# Mutating a minibinder against a cyanophage baseplate Pam3 plug gp18 domain-containing protein

The target was a cyanophage baseplate Pam3 plug gp18 domain-containing protein from Alcaligenaceae, or one domain of it.

Target sequence: MIEITLKAGSANAHQRFTQRLGDNLLEFRVNYLAYQEVPLWVLDIYRDGAPVALGLGLNSGAVMTEGYNLPDDIGRLIFVGAEATLDNLGKDNHLVWLPA

Starting binder sequence: QSKREELKELIKELIKDIEEEDDIEEIKRIFAIYYLIIMAEDPESKISKQFKEIYDKYKDSPEKVKKFLKELKELVENN

Predicted structure:
């Protein structure tokens, strides 16, 4: 597995980084949507400027295990641990990649 | 795939990740993360309950890695 490092807090409410997952170099865009009825962190994933997965909610609780099955045998993303808040992202919870 | 097969694959991946790791604190972290994943997937299944018993026994003793790897391998073989 690979844990994808996420940063918490208002200073990181819009974060963008690249992460190699197997043979794929992926761009992650992670945004905290404060002005929605239920504020949440949202993940968008790109490869070579093309979308791989968009609008993935980093939902709270024990389960995101139906997972985000990424296309092209990239693998699966799993978010586990405590409910994601503005201030606890990547501290009390884990975004994890498992290979295909 | 059935949830049973998914849980077995998760435990196999855990075994592989721990076998490739030399740092005891990293082994403890890896074990804890897979525990969260497996309990999120299907906490009430027989395989998940047996996994939880192994986790509870060794979660604070990561230096006993050879012992809990053996028990994890047996868990996969018996399910």
């Amino acid at each position: 597995m690979i844990e994808i490092t996420l940063k918490a807090g208002s200073a990181n409410a819009h974060q963008r980084f690249t992460q190699r997952l197997g043979d794929n170099l992926l761009e992650f865009r992670v945004n905290y949507l404060a002005y929605q009825e239920v504020p949440l962190w949202v993940l968008d994933i790109y490869r070579d400027g093309a979308p791989v997965a968009l609008g993935l909610g980093l939902n709270s609780g024990a389960v995101m295990t139906e997972g985000y099955n990424l296309p092209d045998d990239i693998g699966r993303l799993i978010f586990v641990g405590a409910e994601a808040t503005l201030d606890n992202l990547g501290k009390d919870n884990h975004l994890v990649w498992l290979p295909a | 795939q059935s949830k049973r097969e998914e849980l077995k694959e998760l435990i196999k991946e855990l075994i592989k990740d721990i076998e490739e790791e030399d740092d005891i604190e990293e082994i403890k972290r890896i074990f804890a993360i897979y525990y969260l994943i497996i309990m999120a997937e299907d906490p009430e299944s027989k395989i998940s309950k047996q996994f939880k018993e192994i986790y509870d026994k060794y979660k604070d003793s990561p230096e006993k890695v050879k012992k809990f790897l053996k028990e994890l391998k047996e868990l996969v073989e018996n399910n």

All structures and binding outcomes described here were computed, and none was measured.

## Tyr36 and Ile40

The first binder variant had tyrosine in place of Leu36, which rested on target Val80, and isoleucine in place of Ala40, which grazed target Ala62, Thr65 and Val80. The model indicated a much weaker interface. No reliable pose emerged, perhaps because the larger side chains lacked room.

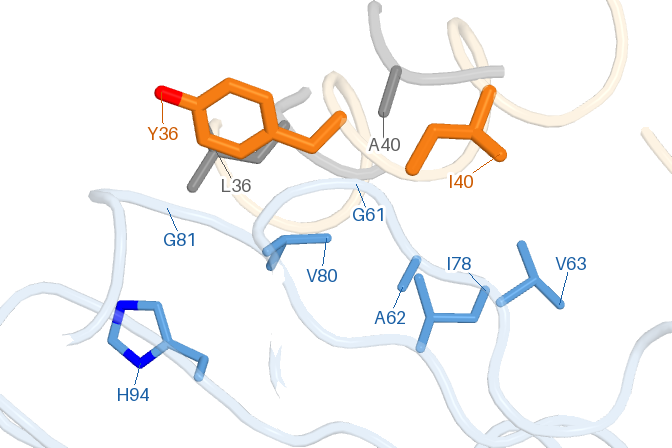
Isoleucine in place of Ala40 and tyrosine in place of Leu36 near target Ala62 and Val80, with old side chains gray, new ones orange and target residues blue. The close-ups each come from a single predicted structure, whose polar contacts are dashed; the text goes by what most predictions agree on, which may be fewer bonds.

## Tyr10, Gln13 and His29

Tyrosine went in place of Leu10, glutamine in place of Glu13 and histidine in place of Arg29. Leu10 had brushed target Arg76 and Leu98, Glu13 had brushed target Pro99, and Arg29 had formed a salt bridge with target Glu3. Against the starting design, the variant was predicted to bind better, and all three mutations were carried forward.

Tyr10 hydrogen-bonded to target Arg76 and lay against Ile78 and Leu98, a mixed patch suited to a ring bearing a hydroxyl. Gln13 settled on target Pro99, and His29 hydrogen-bonded to target Glu3. Binder Glu6 also gained a salt bridge to target Arg76, and Asp17 drew against target Met1. Fuller packing probably helped, though no mutation was tested alone.

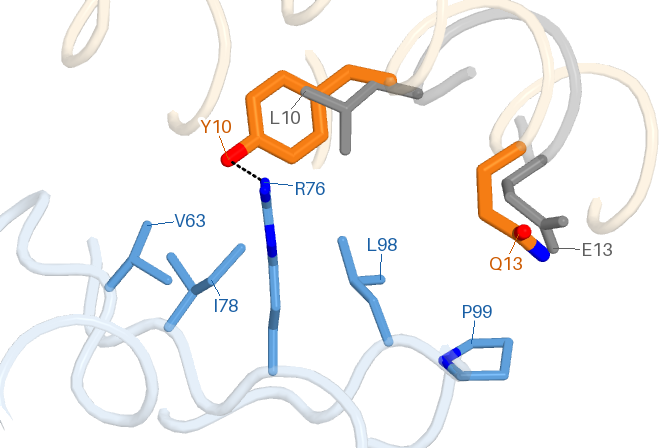
Tyrosine in place of Leu10 and glutamine in place of Glu13, with target Arg76, Ile78, Leu98 and Pro99.

## Phe10 and Leu40

This variant had phenylalanine in place of Tyr10, the hydrogen-bond partner of target Arg76, and leucine in place of Ala40, which now grazed target Gly61. Modeling suggested that the binder lost affinity. Phe10 contacted target Arg76, Ile78 and Leu98, and Leu40 met target Gly61. Either the missing hydrogen bond or bulk at position 40 could have been responsible.

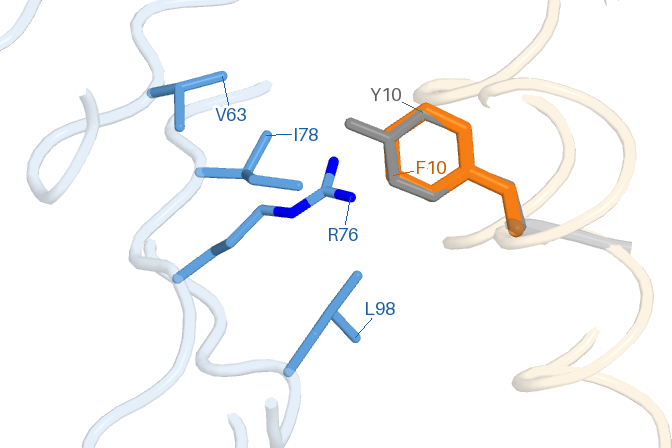
Phenylalanine in place of Tyr10, with target Arg76, Ile78 and Leu98.

## Ala25, Ala28 and Glu56

The binder received alanine in place of both Glu25 and Lys28, and glutamate in place of Asp56; none had steadily touched the target. No net effect on binding was predicted, and the mutations were not kept. The new residues also made no lasting contact, which probably explained the tolerance.

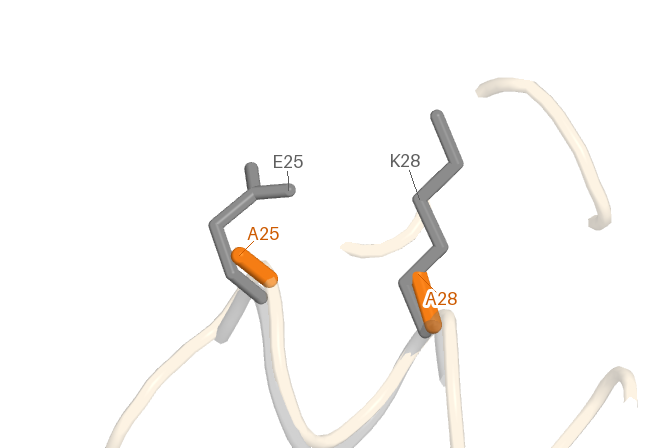
Alanine in place of Glu25 and Lys28, with no target residue nearby.

## Tyr6, Ala17 and His40

Tyrosine went in place of Glu6, alanine in place of Asp17 and histidine in place of Ala40. Glu6 had paired with target Arg76 near the like-charged Glu66, Asp17 had hydrogen-bonded to the target's Met1 backbone, and Ala40 had skimmed target Gly61. The result was expected to be a far looser binder. It could not be placed confidently, so the cause remained open.

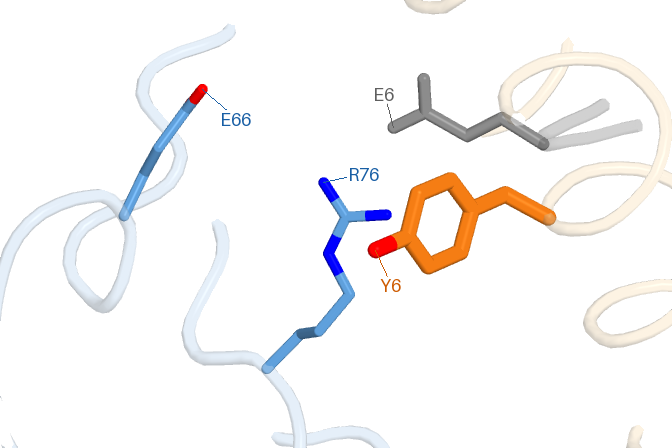
Tyrosine in place of Glu6, with target Glu66 and Arg76.

## Leu13, Asn29 and Trp34

The mutations were leucine in place of Gln13, asparagine in place of His29 and tryptophan in place of Tyr34. On the target, the first had touched Pro99, the second Glu3, and the third Met1 and Leu98. According to the model, the interface weakened. Trp34 kept both partners, but Leu13 and Asn29 held none. Tyr10 also lost its packing and Ile37 left target Ile78, suggesting a wider loosening.

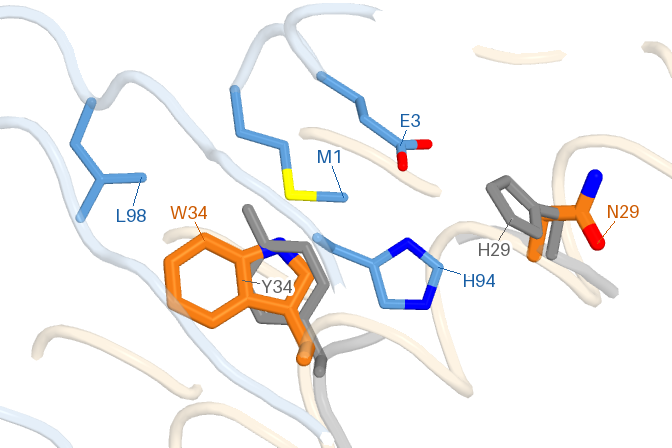
Tryptophan in place of Tyr34 and asparagine in place of His29, with target Met1, Glu3 and Leu98.

## Pro17, Phe34 and Val37

Proline went in place of Asp17 and phenylalanine in place of Tyr34, both neighbors of target Met1, with valine in place of Ile37, which covered target Ile78 and Val80. Versus the best design so far, predicted binding was far worse. Phe34 preserved its contacts, but Val37 lost target Ile78 and Pro17 lost Met1. Proline's side chain cannot hydrogen-bond, and it may also have distorted the first helix.

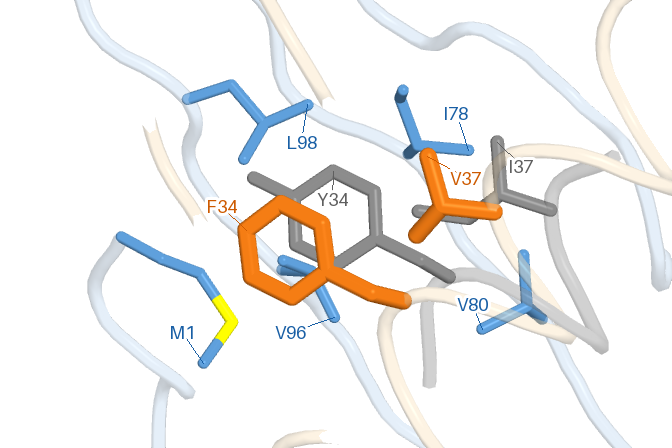
Valine in place of Ile37 and phenylalanine in place of Tyr34, with target Met1, Ile78, Val80 and Leu98.

## Trp17, Tyr30 and Ile36

This variant carried tryptophan in place of Asp17 and tyrosine in place of Ile30, both contacts of target Met1, plus isoleucine in place of Leu36, a contact of target Val80. Modeling suggested a large loss of affinity. No dependable pose was found; two aromatic rings may have crowded target Met1.

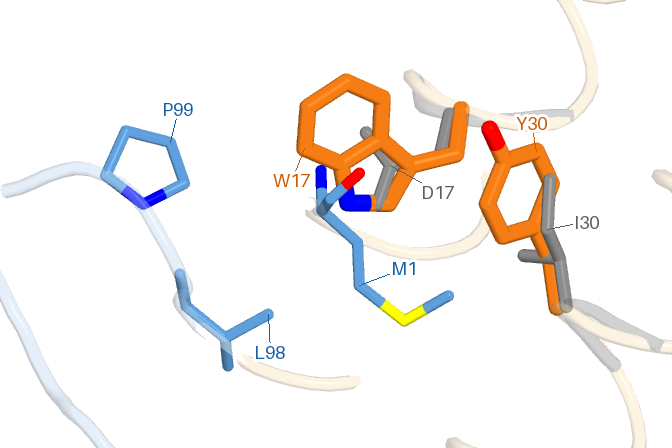
Tryptophan in place of Asp17 and tyrosine in place of Ile30, laid onto the earlier pose beside target Met1, Leu98 and Pro99.

## Asn29 and Tyr37

The binder received asparagine in place of His29, which bonded to target Glu3, and tyrosine in place of Ile37, which sat on target Ile78 and Val80. Severe impairment was predicted. The pose changed: Asn29 lay on target Ile78 and Leu98, while Tyr37 hydrogen-bonded to target Glu3 and met His94 and Val96. Tyrosine may have been too large for the original site.

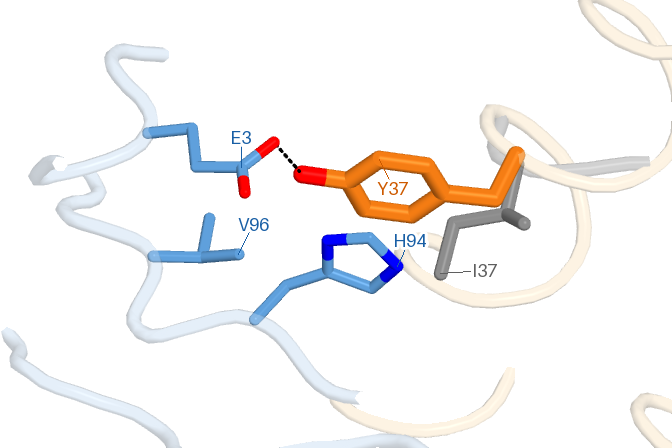
Tyrosine in place of Ile37 near target Glu3, His94 and Val96, with the old binder laid onto the variant's pose.

## Ala6, Phe10 and Val37

Alanine went in place of Glu6 and phenylalanine in place of Tyr10, both polar partners of target Arg76, with valine in place of Ile37, over target Ile78 and Val80. The variant was computed to be a looser binder. Phe10 and Val37 retained the nonpolar contacts, but both polar links to target Arg76 vanished, a plausible cause.

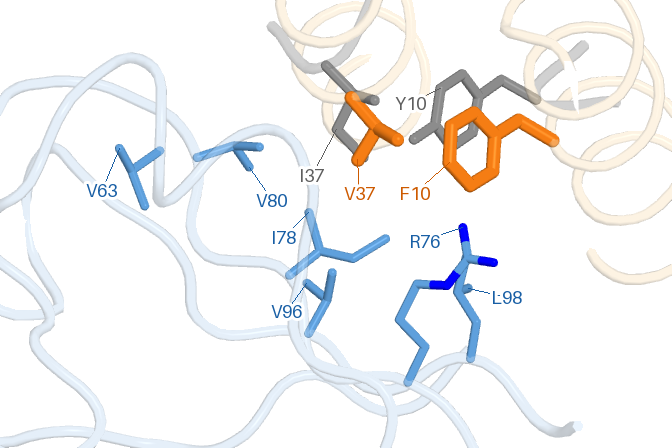
Phenylalanine in place of Tyr10 and valine in place of Ile37, with target Arg76, Ile78, Val80 and Leu98.

## Phe17 and Ala37

Next came phenylalanine in place of Asp17, which held the target's Met1 backbone, and alanine in place of Ile37, which spanned target Ile78 and Val80. The modeled interface weakened greatly. No trustworthy pose remained, possibly because a hydrogen bond and hydrophobic bulk were removed together.

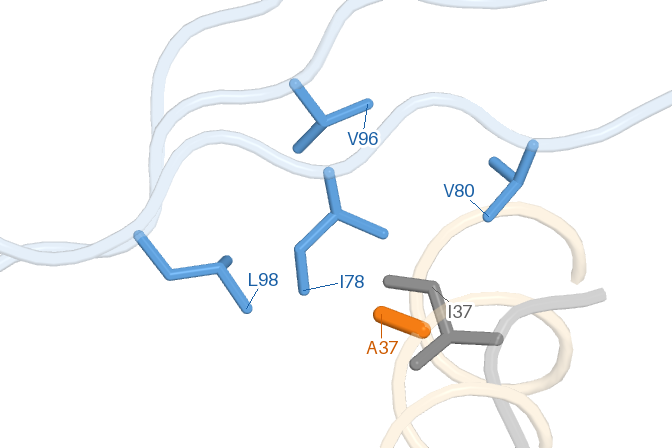
Alanine in place of Ile37, with target Ile78, Val80, Val96 and Leu98.

## Ser9, Leu24 and Glu56

Serine went in place of Glu9, leucine in place of Ile24 and glutamate in place of Asp56, all positions without persistent target contact. The variant was predicted to bind better than the best design so far, and all three mutations were kept. The new residues made no stable contacts either, so the contacts did not explain the gain.

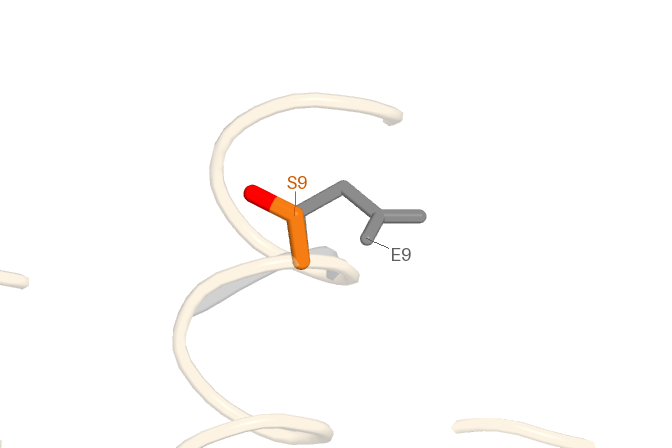
Serine in place of Glu9, with no target residue nearby.

## Ser10 and Val34

This variant had serine in place of Tyr10, which engaged target Arg76, Ile78 and Leu98, and valine in place of Tyr34, which covered target Met1 and Leu98. Modeling suggested that affinity fell sharply. Ser10 still hydrogen-bonded to target Arg76, but Val34 only grazed target Met1, and Glu6 lost its salt bridge. A hydroxyl apparently could not compensate for the packing of two rings.

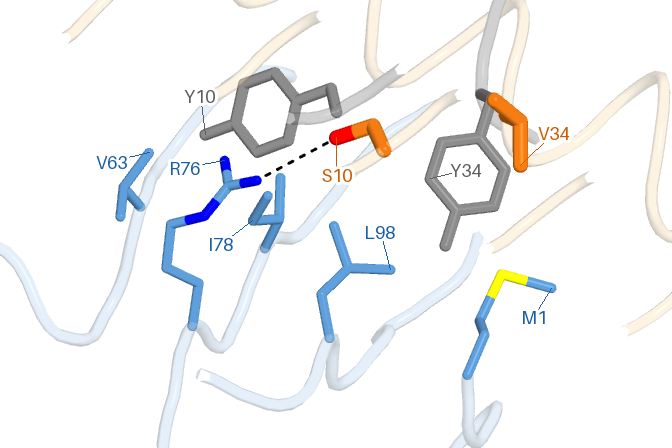
Serine in place of Tyr10 and valine in place of Tyr34, with target Met1, Arg76, Ile78 and Leu98.

## Leu10, Glu13 and Asn61

Leucine in place of Tyr10 and glutamate in place of Gln13 restored the starting residues facing target Arg76, Ile78, Leu98 and Pro99. Asparagine went in place of Ser61, a loop residue without steady target contact. The predicted consequence was a large impairment. Leu10 and Glu13 scarcely reached the target and Asn61 stayed clear, suggesting that Tyr10, Gln13 or both had contributed to the earlier gain.

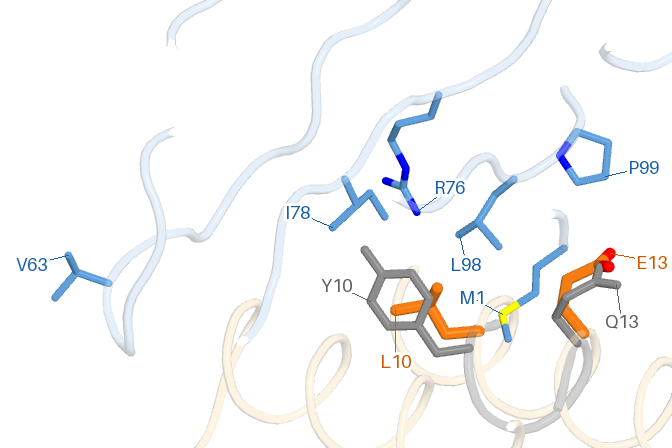
Leucine in place of Tyr10 and glutamate in place of Gln13, with target Arg76, Leu98 and Pro99.

## Asp6, Asn17 and Val40

Aspartate went in place of Glu6, asparagine in place of Asp17 and valine in place of Ala40, which had touched target Arg76, Met1 and, lightly, Gly61, respectively. A far looser binder was predicted. Asp6 lost the salt bridge, Asn17 kept the backbone hydrogen bond without the packing, and Val40 pressed on target Gly61. Gln13 left target Pro99 and Ile37 left target Val80, so bulk at position 40 may have lifted the binder.

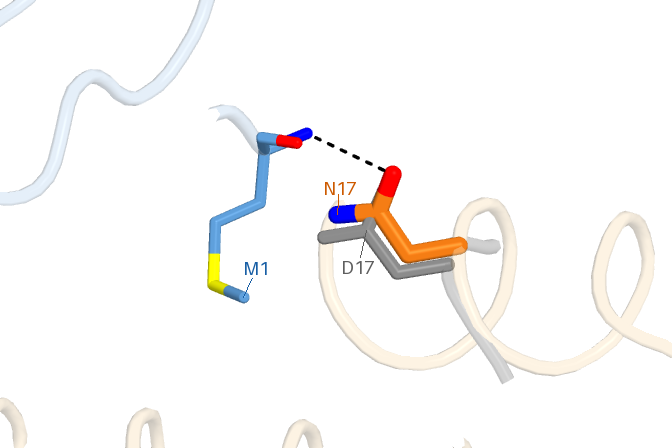
Asparagine in place of Asp17, with target Met1.

## Asn10 and Glu13

The binder carried asparagine in place of Tyr10, which contacted target Arg76, Ile78 and Leu98, and glutamate in place of Gln13, which rested on target Pro99. The model indicated a weaker interface. Asn10 hydrogen-bonded to target Arg76 and Glu13 stayed on target Pro99, pointing to lost ring packing as a likely cause, although Asp17 also eased off target Met1.

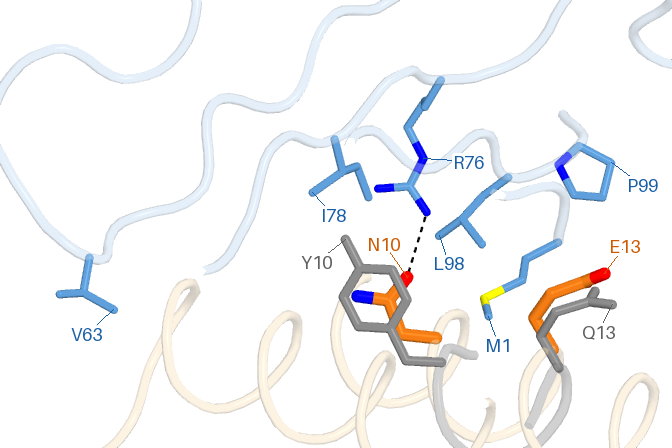
Asparagine in place of Tyr10 and glutamate in place of Gln13, with target Arg76, Ile78, Leu98 and Pro99.

## Arg12 and Ala41

Arginine went in place of Lys12 and alanine in place of Glu41. Neither was in steady target contact, although Glu41 had hydrogen-bonded to target Thr65 in the starting design. Versus the best design so far, predicted binding improved, and both mutations were retained.

Neither new residue engaged the target. Target Arg76, however, traded its salt bridge with binder Glu6 for a hydrogen bond with Ser9 and packing against Tyr10. That rearrangement may have helped, but its link to the mutations was unclear.

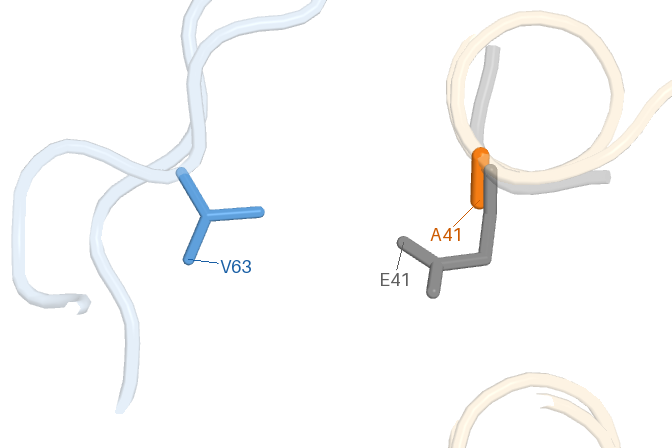
Alanine in place of Glu41, with target Val63.

## Trp17, Trp34 and Val36

Tryptophan went in place of both Asp17 and Tyr34, which flanked target Met1, and valine in place of Leu36, which lay on target Val80. Modeling suggested a steep loss of affinity. The binder found no convincing pose, perhaps again through crowding around target Met1.

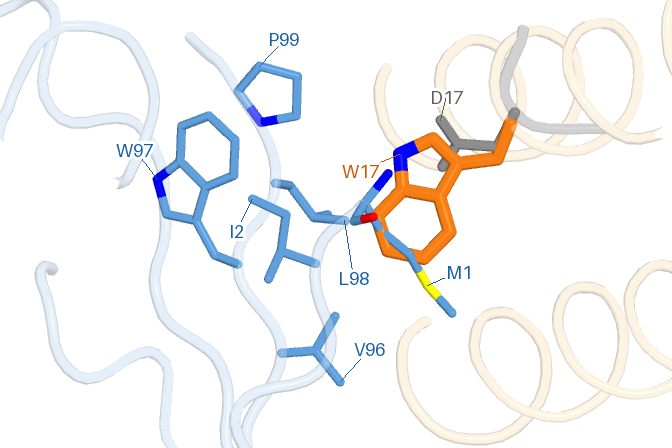
Tryptophan in place of Asp17, laid onto the earlier pose beside target Met1, Leu98 and Pro99.

## Ser10, Leu30 and Gln36

The binder received serine in place of Tyr10, leucine in place of Ile30 and glutamine in place of Leu36. On the target, the first had covered Arg76, Ile78 and Leu98, the second Met1 and the third Val80. Computed binding was greatly impaired. Ser10 hydrogen-bonded to target Arg76 and Gln36 to the target's Gly81 backbone, while Leu30 hardly reached target Met1. The new polar bonds apparently did not repay the lost packing.

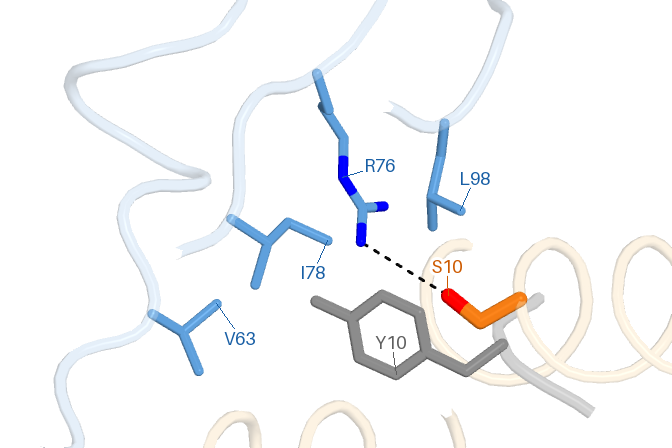
Serine in place of Tyr10, with target Arg76, Ile78 and Leu98.

## The final design and what the predictions favored

The best design overall combined Ser9, Tyr10, Arg12, Gln13, Leu24, His29, Ala41 and Glu56. It was predicted to bind far better than the start, with a confidently modeled interface.

Final sequence: QSKREELKSYIRQLIKDIEEEDDLEEIKHIFAIYYLIIMAADPESKISKQFKEIYEKYKDSPEKVKKFLKELKELVENN

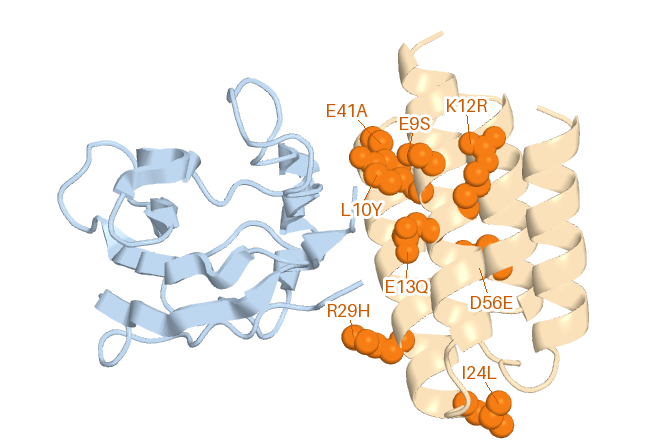
The final complex, with the target pale blue, the binder pale orange and side chains that differ from the start as orange spheres.

The predictions favored hydrophobic cover of the target's strands and Met1 by the binder's second helix. Ile30, Ile33 and Tyr34 surrounded target Met1, with Ile33 extending to target His94 and Val96 and Tyr34 to target Leu98. Leu36 and Ile37 shared target Val80, and Ile37 also reached target Ile78.

On the first helix, they favored tyrosine at position 10, which could both pack on the strands and hydrogen-bond to target Arg76, with a polar partner for that arginine at position 6 or 9. Gln13 on target Pro99, Asp17 at the target's Met1 backbone and, from the second helix, His29 at target Glu3 completed the interface.

They disfavored variants that replaced Asp17 or Tyr10, enlarged Ala40, altered Leu36 or Ile37, or traded packing for hydrogen bonds. Because mutations always came in groups, each of these preferences remained an inference.